# Shaping a minibinder against a DUF3830 family protein

The target is a protein of the DUF3830 family. Its site combines aromatic side chains on strands with a short helical stretch and several loops.

Target sequence: MKYIVLKAREIGELKARLLTDKAPETCAKFWEALPLQVSLSTWGDELYGTIPVDIGAENPREEFEIGDIAYWLQGSGFCILYGRTPASTSDKPRLISPGNPLAKIEGDVSVFKGLRGLKLTVEREEE

Starting minibinder, 78 residues: GMSLLEEIEKEAEEAFEERKKLGVKDPKEYIKLFKNFLKILENIEEKNPKLAKEIKKLYRRIFKIIHKYHEEIEEENQ

Predicted starting complex, target first:
């Protein structure tokens, strides 16, 4: 299993598991681009930002689960989903348009609540 | 070409501003409008694959417009 580490002053360190079973090509391309620094904006209970990785559709959907990380196809976005967004039709996170599954955060995502943007470092967790 | 994408961006800005002037406060109405522009851009990309990178930049700019309006709605509801 491949893991990534999310690092920022506001959240400390969180581990996320790459969803290779759901989106192997997405995970592989993302992995090859690490480490990344990403400037994230807040949109409801979503933090999102453009990454320099161009990935095609792979098992895309708009609705996700709390704790998911998605790759937003239309914006080449890295999206951390921790609750309802303005696009949500339930308590589940929903992107503005489809994205690929990318990772699942292991840990307490409530640390993202109330943030007004975030500068994040994403690294491979070395084995 | 690029003049077509510039015209679409201007149309998007005007359409979002029109909804604001009409007092539309439901975030879902702005999402519907965004999705209509997505369909237009998908059709252009299908016919002009070489514009894919510029179309992605335009998606991001149009989404920033909707993000701004959602923030304004949130501020008015406080």
């Amino acid at each position: 299993m491949k893991y990534i580490v999310l690092k920022a002053r506001e959240i400390g360190e969180l581990k996320a598991r790459l969803l290779t079973d759901k989106a192997p090509e997405t995970c592989a391309k993302f992995w090859e681009a690490l480490p990344l620094q990403v400037s994230l904006s807040t949109w409801g209970d979503e933090l999102y930002g453009t990454i320099p990785v161009d990935i095609g559709a792979e098992n895309p959907r708009e609705e996700f689960e709390i704790g998911d990380i998605a790759y937003w196809l239309q914006g080449s976005g890295f999206c951390i989903l921790y609750g309802r967004t303005p696009a949500s039709t339930s308590d589940k996170p929903r992107l503005i348009s489809p994205g690929n599954p990318l990772a699942k955060i292991e840990g307490d995502v409530s640390v993202f609540k109330g943030l007004r943007g975030l500068k994040l470092t994403v690294e491979r967790e070395e084995e | 070409g690029m003049s077509l994408l510039e015209e679409i961006e201007k149309e998007a800005e005007e359409a979002f501003e029109e909804r604001k002037k009409l007092g539309v406060k439901d975030p879902k109405e702005y999402i519907k409008l965004f999705k209509n522009f997505l369909k237009i851009l998908e059709n252009i990309e299908e016919k002009n694959p070489k514009l894919a990178k510029e179309i992605k930049k335009l998606y991001r700019r149009i989404f920033k417009i909707i993000h701004k309006y959602h923030e304004e709605i949130e501020e008015e509801n406080q």

All structures and binding effects described here come from computational prediction, not from experiment. Each round applies one or more substitutions to the running best. Target residues are always identified as such; all others belong to the binder.

## Contacts along helices 2 and 3

Would P27→R, in helix 2, change predicted binding relative to the starting design? Yes, it becomes far weaker. P27 only grazes target P86, and the arginine variant cannot be placed reliably. Contacts explain little here, though proline's rigidity may help set the start of the helix.

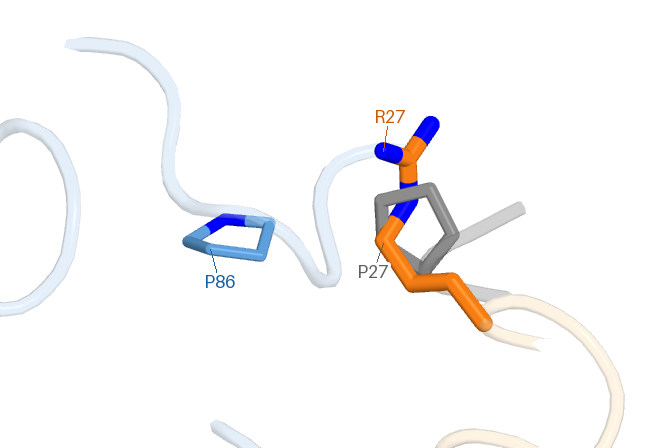
P27→R near target P86, laid onto the earlier pose, with the old side chain gray, the new one orange and the target blue. The close-ups each come from a single predicted structure, whose polar contacts are dashed; only those that persist from model to model count as bonds in the text.

What is the best estimate for K56→R with Y59→F, both in helix 3? Predicted binding weakens greatly. K56 forms a salt bridge with target D54 and a hydrogen bond to target S76, while Y59 rests against target Q74. Both substitutions are conservative, yet no dependable pose emerges, and neither can be blamed alone.

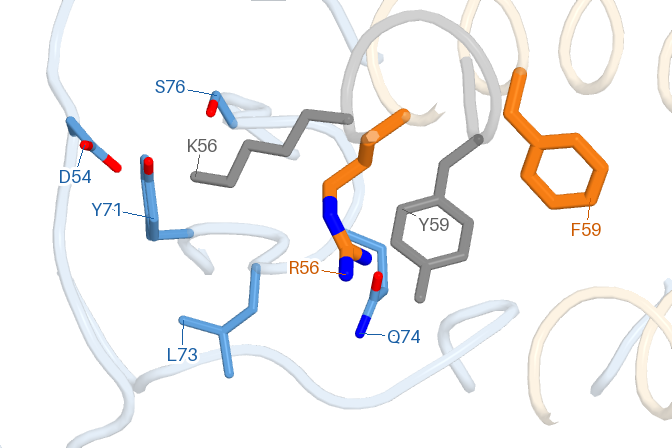
K56→R and Y59→F, laid onto the earlier pose, with target D54, Q74 and S76.

Is the variant with H70→T and E71→Q, late in helix 3, a poorer binder? No, it is predicted to be better, and becomes the running best. T70 gives up histidine's packing against target W43 but keeps a hydrogen bond to it and contact with target P86. Where E71 had no steady partner, Q71 lies against target W43 and hydrogen-bonds to the backbone of target G44. Either substitution could supply the gain.

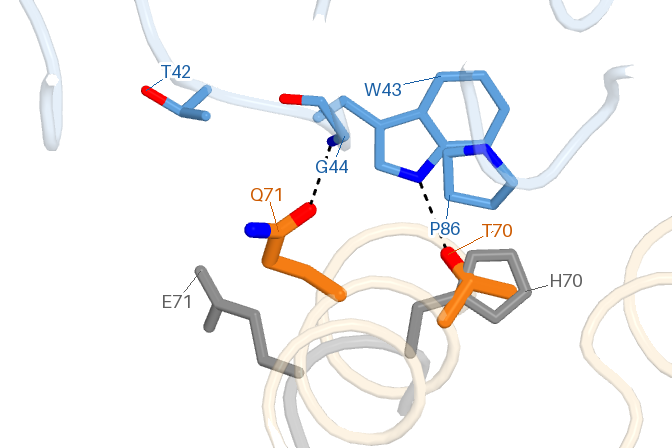
H70→T and E71→Q with target W43, G44 and P86.

Would I66→L, in helix 3, make binding worse or better? Better, by prediction, so it is carried forward. Isoleucine only brushes target I96, whereas leucine settles against it, suggesting that branching farther from the backbone suits this nonpolar spot. K28 also gains a hydrogen bond to the backbone of target P86.

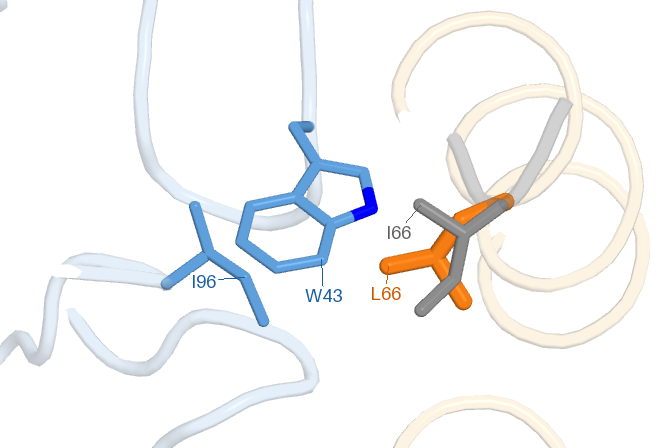
I66→L with target W43 and I96.

## Around target W43, G44 and P86

Would Q71→I alter binding compared with the running best? Yes, it is predicted to be weaker. Isoleucine loses the contact with target W43 and the bond to target G44, and scarcely reaches target T42. A nonpolar side chain cannot hydrogen-bond to backbone, which probably contributes.

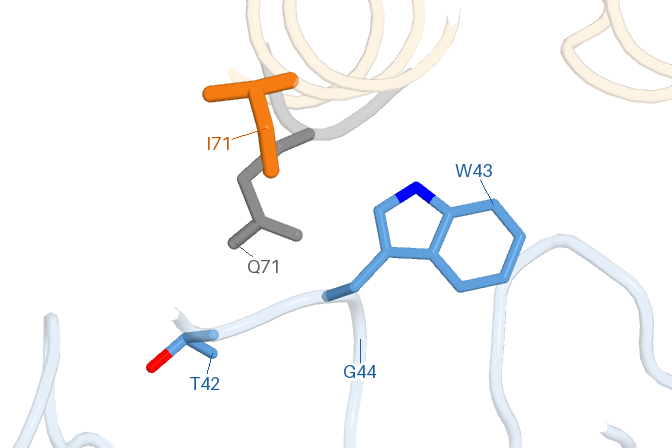
Q71→I with target T42, W43 and G44.

Does E74→D, near the end of helix 3, strengthen, weaken or preserve binding? It weakens it, by the computed estimate. Glutamate touches both target G44 and target P86, but aspartate keeps only the proline contact. Being one carbon shorter, it seems unable to span the two loops.

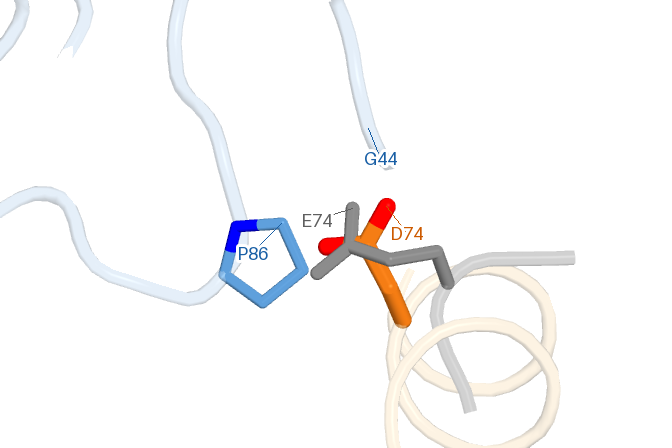
E74→D with target G44 and P86.

Is the variant with K28→E in helix 2 and F63→Q in helix 3 a poorer binder? Yes, far poorer in the prediction. E28 loses lysine's hydrogen bonds to the backbone of target P86 and S88. F63 nestles among target W43, Y48, W72 and I96, while Q63 retains only target Y48 and W72. Both losses plausibly matter, but their shares cannot be separated.

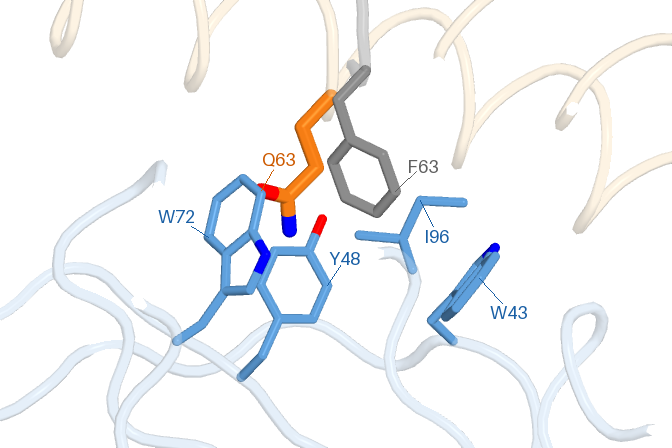
F63→Q with target W43, Y48, W72 and I96.

Would K28→Q make binding worse or better? Neither, as modelled, so lysine stays. Glutamine keeps the bonds to the backbone of target P86 and S88 and removes a positive charge near target R84. Hydrogen bonding thus appears to matter more here than carrying that charge.

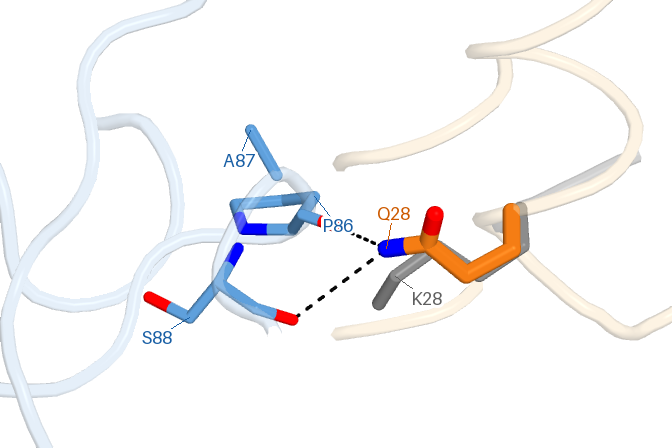
K28→Q with target P86, A87 and S88.

Would H67→R with T70→M, both in helix 3, leave binding any different? Yes, it is predicted to be much weaker. R67 keeps histidine's bond to the backbone of target T42 and its packing against target W43 and Y48, even adding a bond to that tyrosine. M70 still touches target P86 but loses the hydrogen bond to target W43. That loss is a suspect, though neither substitution is isolated.

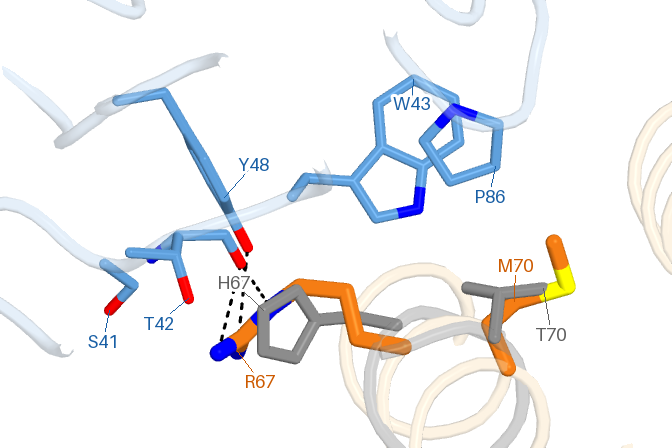
H67→R and T70→M with target T42, W43, Y48 and P86.

What is the best estimate for K28→Y? Predicted binding weakens. Tyrosine leans on target T89 and gives up the backbone bonds to target P86 and S88. Since glutamine keeps those bonds and is tolerated, this loop seems to prefer a flexible hydrogen-bond donor.

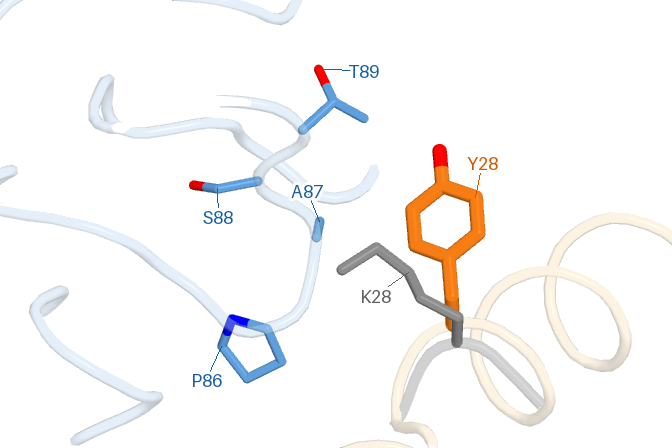
K28→Y with target P86, S88 and T89.

## Helix 2, near target I96 and beyond

Is the F34→V variant a poorer binder than the running best? Yes, by prediction. Both side chains touch target I96, but the smaller valine probably fills the space less well. Elsewhere, Y59 loses a hydrogen bond to target S97 and E74 leaves target G44.

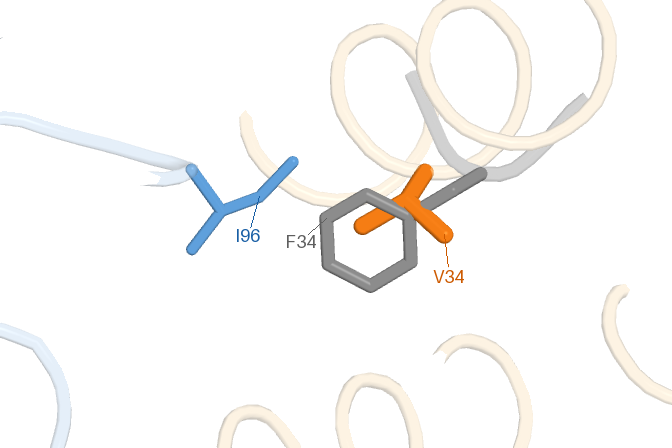
F34→V with target I96.

Would L38→A, a turn farther along, make binding worse or better? It is predicted to be better, and alanine joins the running best. L38 touched target Q74 in the starting design, but by this round it has no steady target contact, and neither does A38. The contacts do not explain the gain.

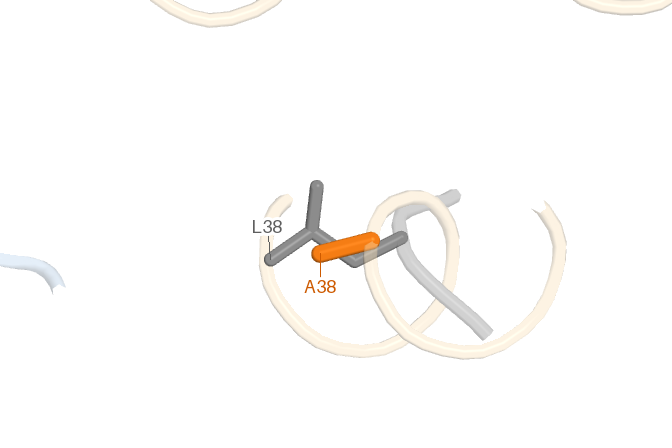
L38→A, with no target residue close enough to draw.

## The aromatic patch

Would Y59→R with H67→F change binding? Yes, it is modelled as weaker. Y59 lies against target W72 and Q74 and hydrogen-bonds to target S97, whereas R59 merely grazes target Q74. F67 extends its packing to target W72 and I96 but loses the backbone bond to target T42. The added packing apparently fails to offset the pair's losses.

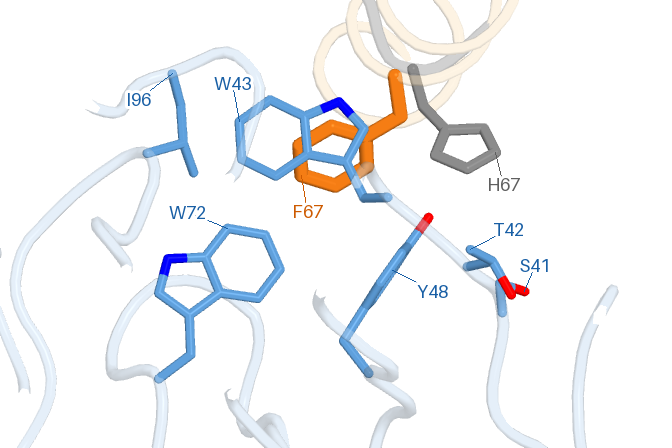
H67→F with target T42, W43, Y48, W72 and I96.

Does T70→N strengthen, weaken or preserve binding? It weakens it sharply, by the computed estimate. Threonine hydrogen-bonds to target W43 and touches target P86, while the asparagine variant yields no trustworthy pose. Histidine also made that bond, so the position may require a particular geometry that polarity alone does not provide.

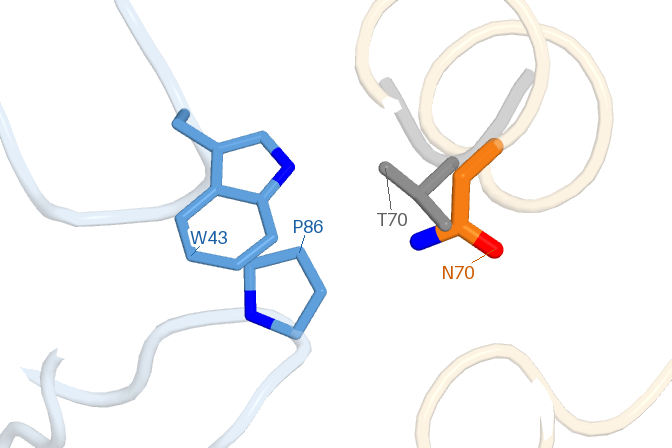
T70→N, laid onto the earlier pose, with target W43 and P86.

## The rim and the outer surface

Is the S3→E variant, altered at the start of helix 1, a poorer binder? Yes, it is predicted to be far poorer. Neither residue has a steady target contact, yet Q71 loses its hold on target W43 and G44, and E74 also leaves that glycine. The effect looks indirect, and its cause is unclear.

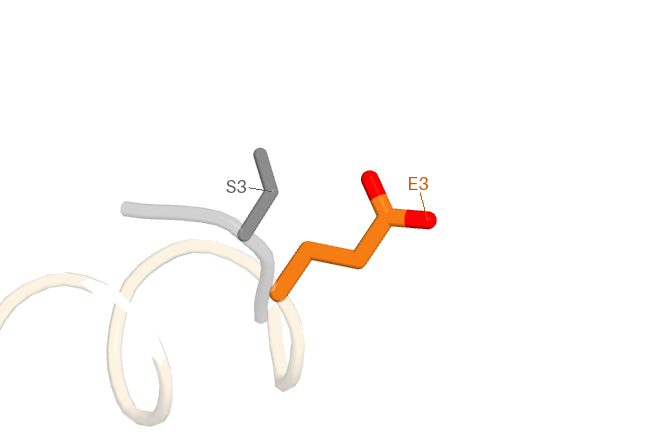
S3→E, with no target residue close enough to draw.

Would A52→H, early in helix 3, make binding worse or better? Neither, by prediction, and it is not kept. Alanine has no steady partner, while histidine touches and hydrogen-bonds to target D54. Salt bridges form from K35 to target E62 and from K56 to target D54, but Y59 and R60 lose their bonds to target S97 and S76, respectively. Gains and losses may cancel.

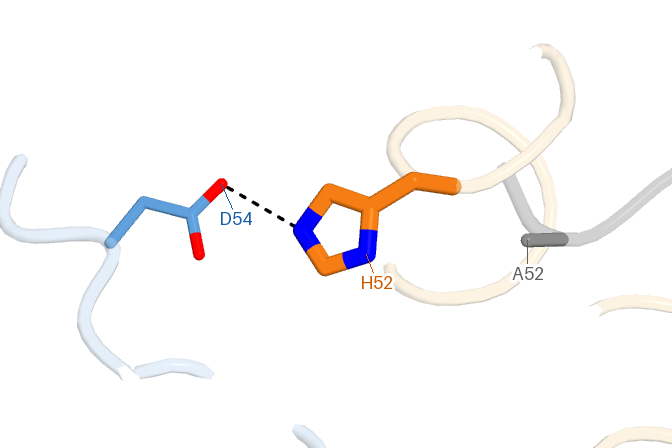
A52→H with target D54.

Would L22→A in helix 1, together with A52→H, leave binding any different? No, predicted binding is essentially unchanged, and the running best stands. Position 22 makes no steady target contact either way, and H52 again meets target D54 with the same exchanges elsewhere. Comparison with the previous round suggests that L22→A has little effect.

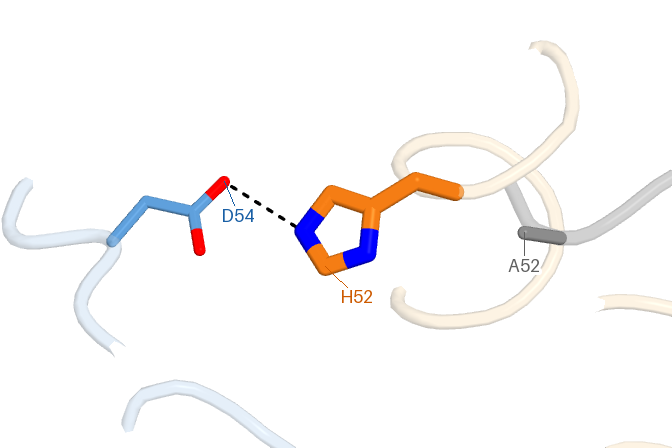
A52→H in the paired variant, with target D54.

What is the best estimate for E76→A, at the end of helix 3? Predicted binding weakens. Neither side chain holds the target steadily. E75 gains a salt bridge with target R116, but Q71 slips off target W43 and E74 off target G44, which suggests an indirect shift of the helix end.

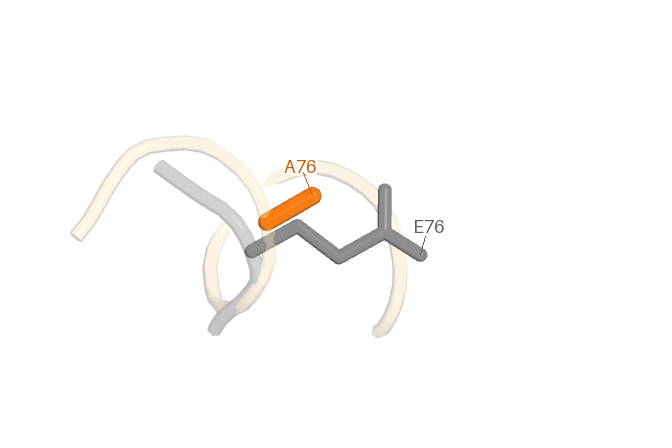
E76→A, with no target residue close enough to draw.

Is the E74→K variant a poorer binder? Yes, as modelled. Lysine loses glutamate's contacts with target G44 and P86, and Q71 no longer rests on target W43. Because aspartate also falls short despite keeping the negative charge, glutamate's fit probably counts, and charge cannot be the whole explanation.

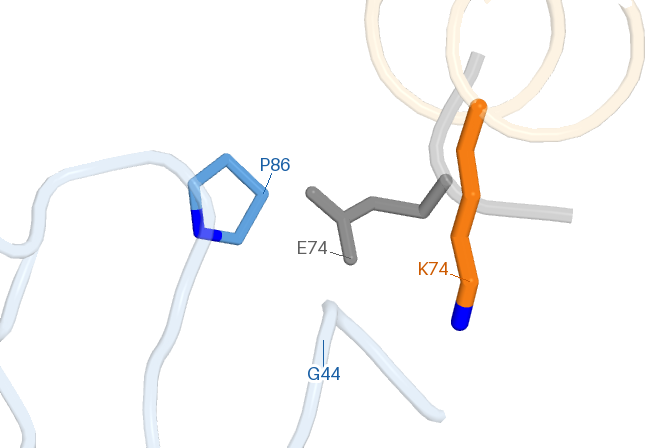
E74→K with target G44 and P86.

## The interface as a whole

The overall best design carries L38→A, I66→L, H70→T and E71→Q. It is predicted to bind far better than the starting design, with a confidently modelled interface.

Final sequence: GMSLLEEIEKEAEEAFEERKKLGVKDPKEYIKLFKNFAKILENIEEKNPKLAKEIKKLYRRIFKILHKYTQEIEEENQ

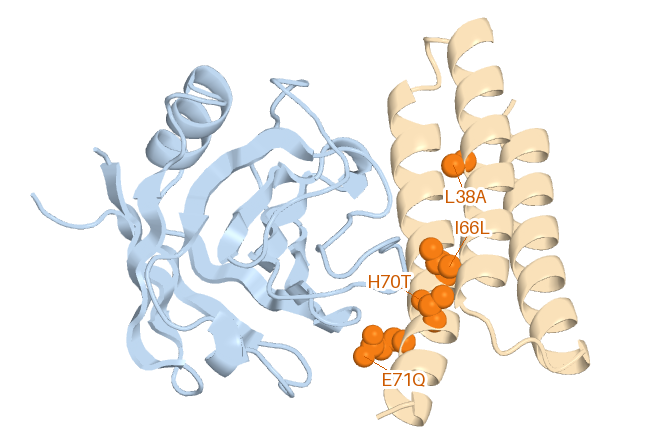
The final complex, with the target pale blue, the binder pale orange and the side chains that differ from the start as orange spheres.

The predictions favor a nonpolar center. Aromatic F63 sits among target W43, Y48, W72 and I96, while I31, F34 and L66 gather around that same isoleucine. Phenylalanine outperforms valine at position 34, and leucine outperforms isoleucine at 66.

Around this center, they favor well-placed polar side chains: lysine or glutamine at 28 for the backbone of target P86 and S88, threonine at 70 for target W43, glutamine at 71 for the backbone of target G44, and glutamate at 74 to span target G44 and P86. H67 bonds to the backbone of target T42, K56 and R60 to target S76, and Y59 to target S97, although none of these binder positions is tested alone. Alanine is preferred over leucine at 38, for reasons the contacts do not reveal.

The predictions argue against trading these hydrogen bonds for bulk, and against assuming that similar side chains are interchangeable at 70 or 74. Extra contact with target D54 brings no net predicted gain. Residues that hardly meet the target also call for care, since the substitutions at S3, P27 and E76 all weaken predicted binding.